The target is a DUF1947 domain-containing protein from Archaea: MICLSNGVVRVLKLKRRHFLKRSEVKKLSEEAHQFLGVVIPSEDIEVAFTQDDDEVYFHHGQPLLIRRGGKLFPSLKSLLAGSLTLPKVVVDMGAVPHVTNGADVMLPGIRAVDGAVKAGSLVVVVDEKHGKPLAVGESLLDTEAIKSGGKGKAIKNLHWIGDDYWLLGKAE

The starting binder is a nanobody, numbered sequentially: QLQLVESGGGLVQAGGSLRLSCTASGSTLAMGWFRQGPGKEREFVAVINYFGDRTYYVDSVKGRFTISRDNAKNTLYLQMNSLKSEDTAVYYCAAISLDYGLEEYWGKGTRVTVSS

This is the structural model for those sequences.
């Protein structure tokens, strides 16, 4: 089945897929808790590698976490399912086509920031009309700087609806 | 919710051309065309992103069909050239809504019959 999210469908190739050992799950869990503030399952975690040696962690066949360039972040599928959470950044509807095409979030497009955010923190970008998760990003600014407004880039887009990692959750 | 209305279907002889249109009742992200031939499952035909700069086609229509869109009119097009009997199908418009929760919506279809 072809996904319509922003048009072009790509299937990310995965290699070397295996279940993590108990010690590896413990290490991943400690990292996820320390840097993301999330609790992950204690067993049945698979890892798969991309051509560029980025990592995708699966739990029961669904993407849970992604590591790109050493940075660990939740998958959008795990955020939509409610199994993991992040602070929210709300964008106007005019930003939605750009964010879902991989664009970074600019300050003028931000309508609200939910929770306390620091520079370097991960956030989930949601639309203002429905609160639907659009992307996972890294904030370049803290909450106060975002609320002060202005021009410029605020959130670096890491993972969005319809990208290669989003498509990995389509088993069958 | 989002309504998609296809038009432009009809009877055309092989080698001929036909242009399909689909008008959306609201703003959309990706849009595409699918078709279902007699006794067949629905199949992908073409898709276009919001900006119109990325398109993708099933191999059997490449070079013959062109997908395009006009966001100011909320309208999707499919220009079909060099039609073959195998192109006979009901053609469906599909879109991801911008205004209605980013959900996928489908039209009721328009029939294209290619006579030999």
């Amino acid at each position: 089945m072809i996904c319509l999210s922003n048009g072009v469908v790509r299937v990310l190739k995965l290699k070397r897929r295996h279940f993590l050992k108990r010690s590896e799950v413990k290490k991943l869990s400690e990292e996820a808790h320390q840097f993301l503030g999330v609790v992950i399952p204690s067993e049945d975690i698979e890892v798969a590698f991309t051509q560029d040696d980025d990592e995708v962690y699966f739990h029961h066949g669904q993407p849970l976490l992604i590591r790109r360039g050493g940075k660990l972040f939740p998958s959008l599928k795990s955020l939509l399912a409610g199994s993991l959470t992040l602070p929210k950044v709300v964008v106007d509807m005019g930003a939605v086509p750009h964010v879902t095409n991989g664009a970074d979030v600019m300050l003028p497009g931000i309508r609200a920031v939910d929770g306390a955010v620091k520079a370097g923190s991960l956030v989930v970008v949601v639309d203002e009309k429905h609160g639907k998760p659009l992307a996972v990003g890294e904030s370049l600014l803290d909450t106060e700087a975002i609320k002060s407004g202005g021009k410029g880039k605020a959130i670096k887009n890491l993972h969005w609806i319809g990208d290669d990692y989003w498509l990995l959750g389509k088993a069958e | 919710q989002l309504q998609l209305v296809e038009s432009g279907g009809g009877l055309v002889q092989a080698g001929g051309s036909l242009r399909l249109s689909c008008t959306a009742s609201g703003s959309t992200l990706a849009m595409g065309w699918f078709r279902q031939g007699p006794g067949k499952e629905r199949e992908f035909v073409a898709v276009i992103n919001y900006f119109g700069d990325r398109t993708y086609y099933v191999d059997s229509v490449k070079g013959r069909f062109t997908i395009s869109r006009d966001n100011a009119k909320n309208t999707l097009y499919l220009q079909m050239n060099s039609l073959k009997s195998e192109d006979t199908a009901v053609y469906y418009c599909a879109a991801i809504s911008l205004d209605y929760g980013l959900e996928e919506y489908w039209g009721k279809g328009t029939r294209v019959t290619v006579s030999s």

All structures and outcomes here come from comparing computed models, not from measurements.

## Positions 32, 47 and 54

G32R + V47I + R54Y is predicted to reduce affinity. Originally, binder V47 rests against target L4 and G7, G32 grazes target L4, and R54 has no steady partner. The candidate cannot be placed confidently, so the cause is unclear.

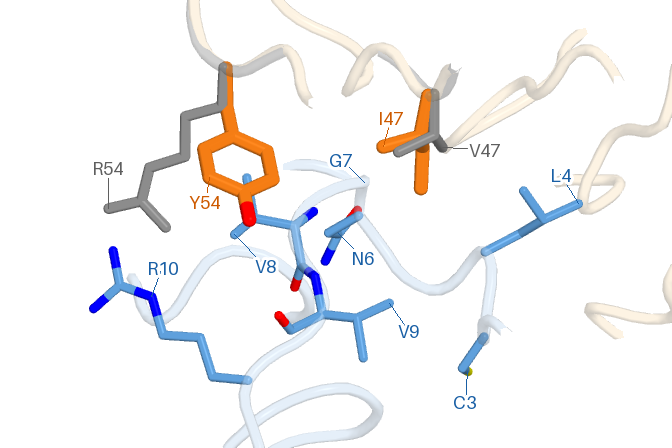
R54Y + V47I overlaid on the earlier pose near target L4, G7 and V9, with old side chains gray, new ones orange and target residues blue. Only one of the repeated predictions is pictured each time, with dashes for its possible hydrogen bonds; the text counts only contacts that most of the models share.

## Positions 100 and 101

Y100N + G101V versus the starting design: far stronger predicted binding. Residue 101 trades backbone hydrogen bonds to target H130 and K132 for packing against target L134, while binder N100 makes only slight contact. Valine's hydrophobic side chain plausibly suits that leucine, though neither edit is isolated. This becomes the current lead.

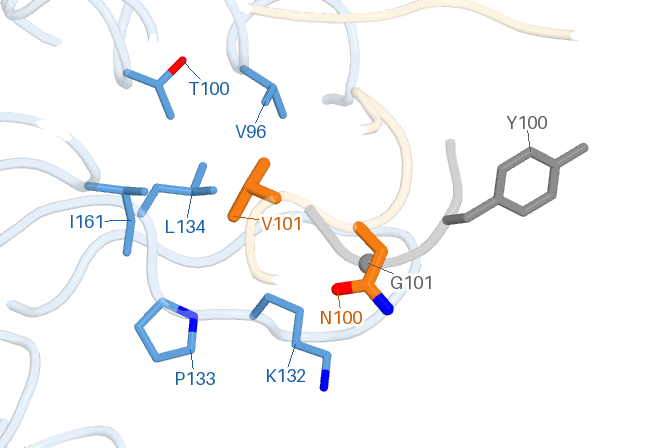
Y100N + G101V near target K132 and L134, with the old binder overlaid on the new pose.

## Positions 53 and 102

With D53N + L102G, the modelled interaction loses strength against the current lead. Residue 53 has no steady contact either way. Binder L102 nestles against target L80 and W166, and glycine probably leaves that hydrophobic patch uncovered in this pose.

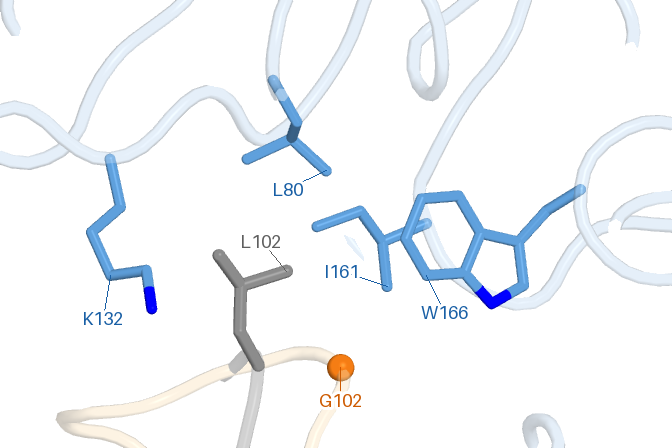
L102G beside target L80, I161 and W166.

## Positions 53, 100 and 101

D53N + N100Y + V101A is predicted to reduce affinity sharply. The restored tyrosine meets target H130, but alanine loses the contact with target L134, perhaps because it is too short.

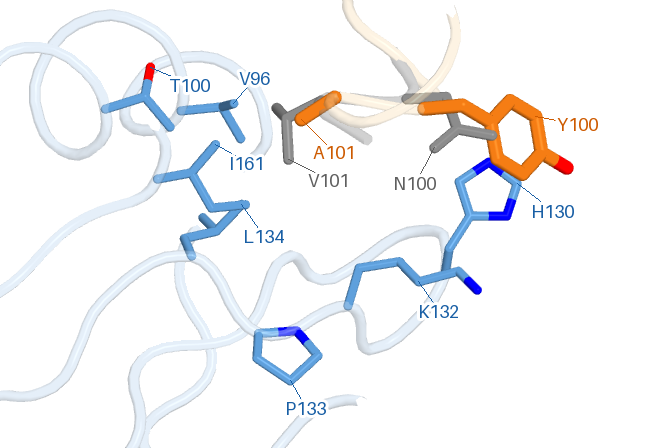
N100Y + V101A near target H130 and L134.

## Positions 53 and 101

D53N + V101P versus the current lead: far weaker predicted binding. Proline replaces the valine that touches target L134 and restricts the loop's backbone, but no reliable pose emerges to explain the loss.

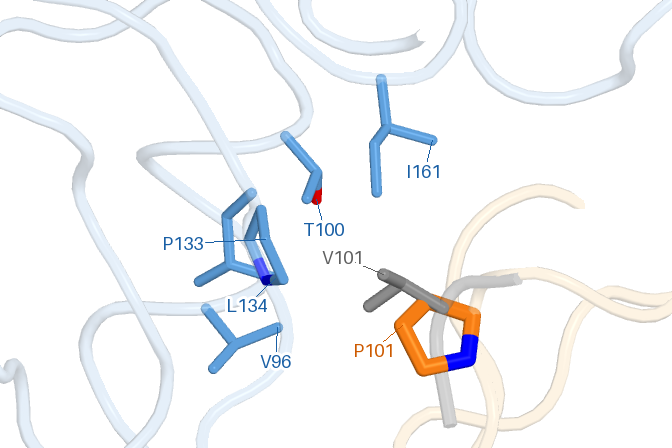
V101P near target L134 and I161.

## Positions 101 and 102

With V101P + L102G, the computed interaction loses strength. The binder shifts, and its P101 keeps the contact with target L134. Its G102 only skims target L80 and W166, where leucine sat snugly, and its A30 loses target S5 and N6.

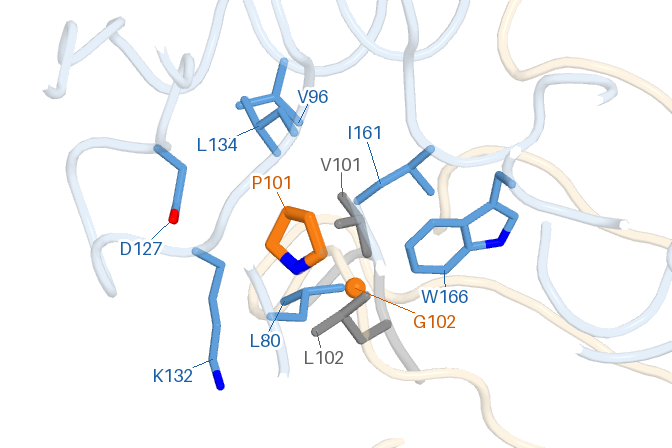
V101P + L102G near target L80, L134 and W166.

## Positions 30, 101 and 102

A30L + V101P + L102G is predicted to enhance affinity, and all three edits join the current lead. Only A30L separates this candidate from the previous one, so it earns the credit in this setting.

Where alanine touched target S5 and N6, leucine lies against target G162 and W166, plausibly burying more hydrophobic surface. In the shifted pose, binder P101 meets target D127, K132 and L134, while binder G102 makes little contact. Binder V47 moves from target L4 to L167, and binder Y56 gains target V11 and a hydrogen bond to target D164.

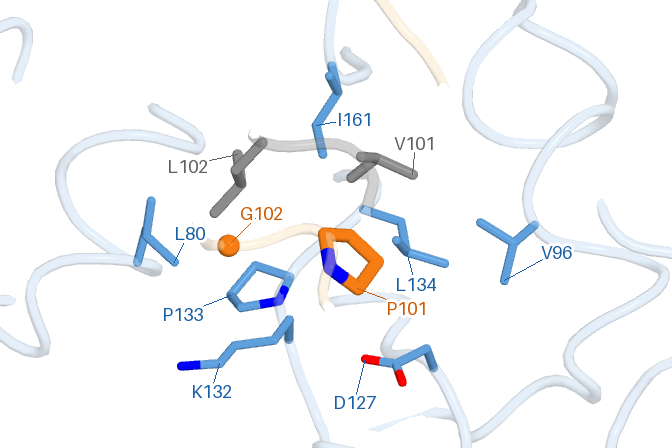
V101P + L102G near target D127, K132 and L134.

## Positions 53, 55 and 100

D53N + T55M + N100Y versus the current lead: weaker predicted binding. Residue 53 stays peripheral, and either side chain at 100 contacts target H130. Binder T55's backbone hydrogen bond with target V9 disappears, perhaps because branched threonine holds an extended backbone better than methionine.

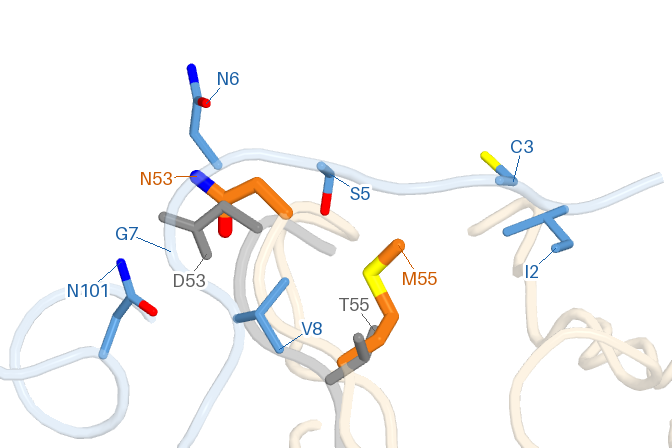
D53N + T55M near target N6, G7 and V8.

## Positions 53, 54 and 56

With D53L + R54L + Y56W, the modelled interaction loses much of its strength. Neither leucine finds a steady partner, whereas binder R54 leaned on target V9. Tryptophan keeps tyrosine's contacts with target V11 and D164 but loses V9, R10 and L167, suggesting the larger ring fits less well.

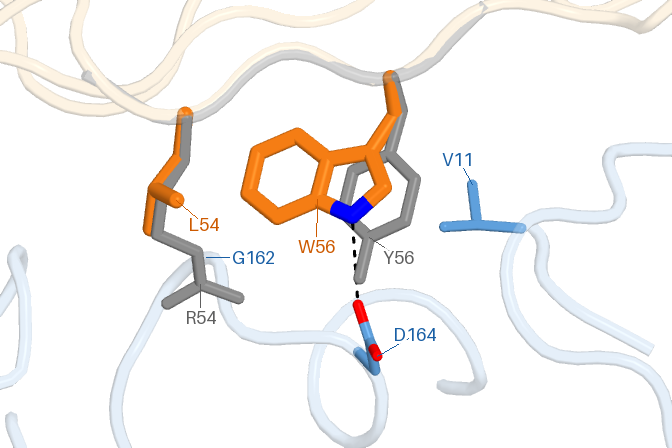
R54L + Y56W near target V11 and D164, with the old binder overlaid on the new pose.

## Positions 53 and 56

D53T + Y56G is predicted to reduce affinity. Residue 53 remains marginal, while glycine gives up tyrosine's broad packing and its hydrogen bond to target D164. The pose shifts, and the missing ring is the likelier cause.

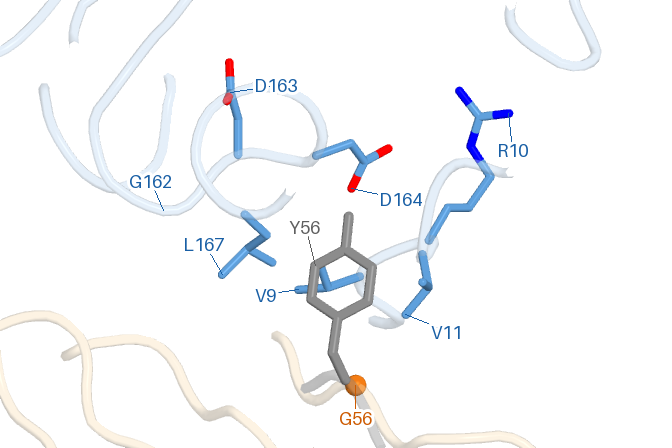
Y56G beside target V9, R10, V11 and D164.

## Positions 30, 54 and 101

L30E + R54K + P101S versus the current lead: far weaker predicted binding. The old residues contact target W166, V9 and L134, respectively. Glutamate and serine may be too polar for their sites, but without a dependable pose this is conjecture.

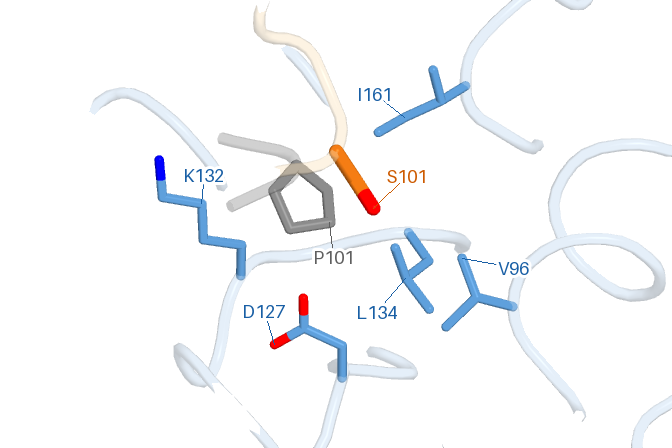
P101S near target D127, K132 and L134.

## Positions 96 and 98

With I96Q + L98W, the computed interaction weakens greatly. Tryptophan firms up a glancing contact with target P97, but residue 96 leaves target W166 for L4. Losing a hydrophobic partner for that aromatic ring may outweigh the gain.

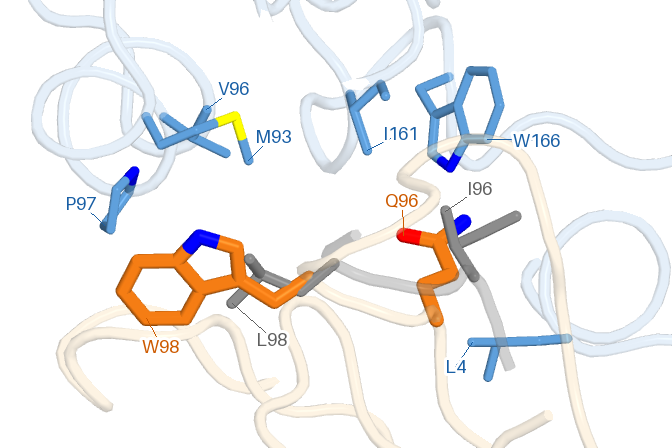
I96Q + L98W near target L4, P97 and W166.

## Positions 30 and 102

L30D + G102L is predicted to reduce affinity steeply. Leucine at 102 regains target L80 and W166, but residue 30 leaves target G162 and W166 for M1. The binder shifts, and its Y56 loses target V11 and D164. A charged aspartate probably suits the tryptophan surface poorly.

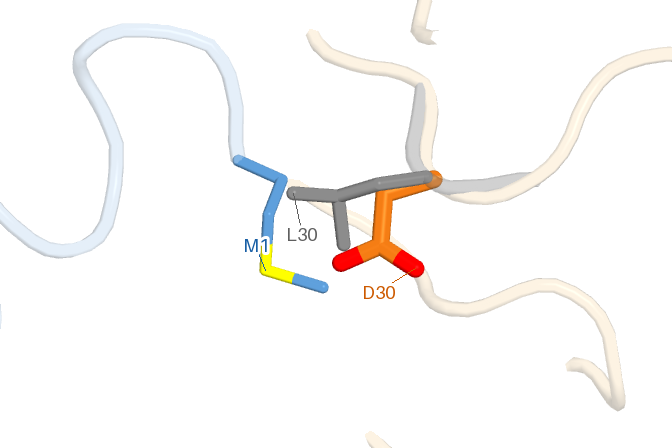
L30D near target M1, with the old binder overlaid on the new pose.

## Positions 50 and 51

Y50T + F51Y versus the current lead: roughly equivalent predicted binding, so neither edit is kept. Both positions retain target P97 and add backbone hydrogen bonds to target N101, and the new tyrosine also bonds to target H98. Such bonds may do little more than replace those made with water.

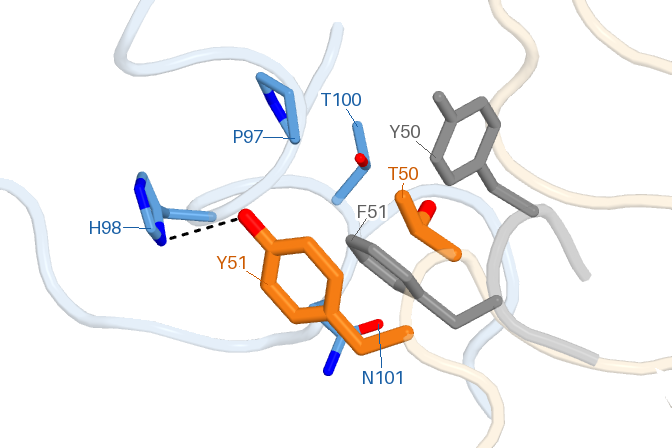
Y50T + F51Y beside target P97, H98 and N101.

## Positions 30 and 104

With L30F + E104D, the modelled interaction becomes far weaker. Phenylalanine meets target L167 instead of G162 and W166. Residue 104 swaps its salt bridge with target K170 for contacts with target C3, L4 and S5. Either the bulkier ring or the shorter acid could be responsible.

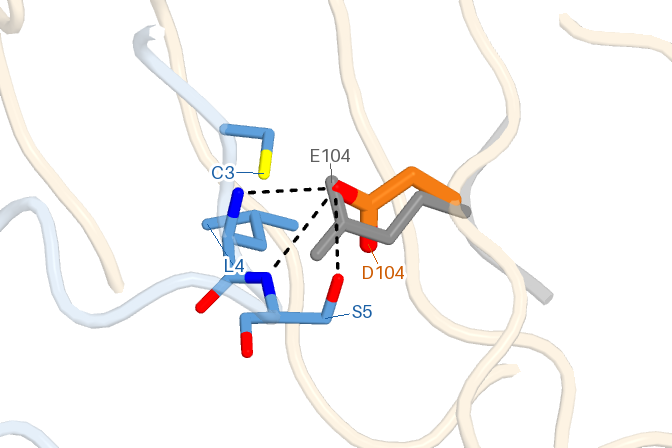
E104D near target C3, L4 and S5, with the old binder overlaid on the new pose.

## What the predictions favor

The best design carries A30L + Y100N + G101P + L102G relative to the start: QLQLVESGGGLVQAGGSLRLSCTASGSTLLMGWFRQGPGKEREFVAVINYFGDRTYYVDSVKGRFTISRDNAKNTLYLQMNSLKSEDTAVYYCAAISLDNPGEEYWGKGTRVTVSS

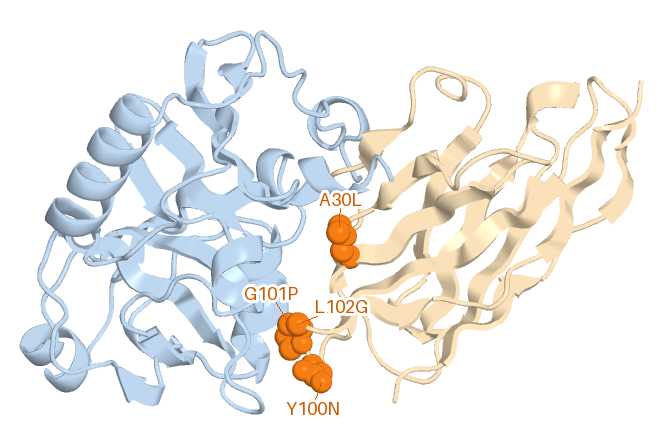
The final complex, with the target pale blue, the binder pale orange and the changed side chains as orange spheres.

This design is predicted to bind far better than the start, with moderate confidence in its interface.

The predictions favor a medium-sized hydrophobic side chain at binder position 30, against target G162 and W166. Leucine there is the best-supported choice, since the other preferences rest on combined edits. These point to tyrosine at 56 for target V9 through V11, D164 and L167, isoleucine at 96 for target W166, and a compact nonpolar residue at 101 for target L134. Valine serves there, while proline comes out ahead only alongside binder L30 and G102.

The models also favor keeping binder R54 and T55 against target V9, an aromatic ring at 51 against target P97 and H98, and binder E104 paired with target K170. They disfavor combinations that put an acid or phenylalanine at 30, glycine or tryptophan at 56, or alanine or serine at 101.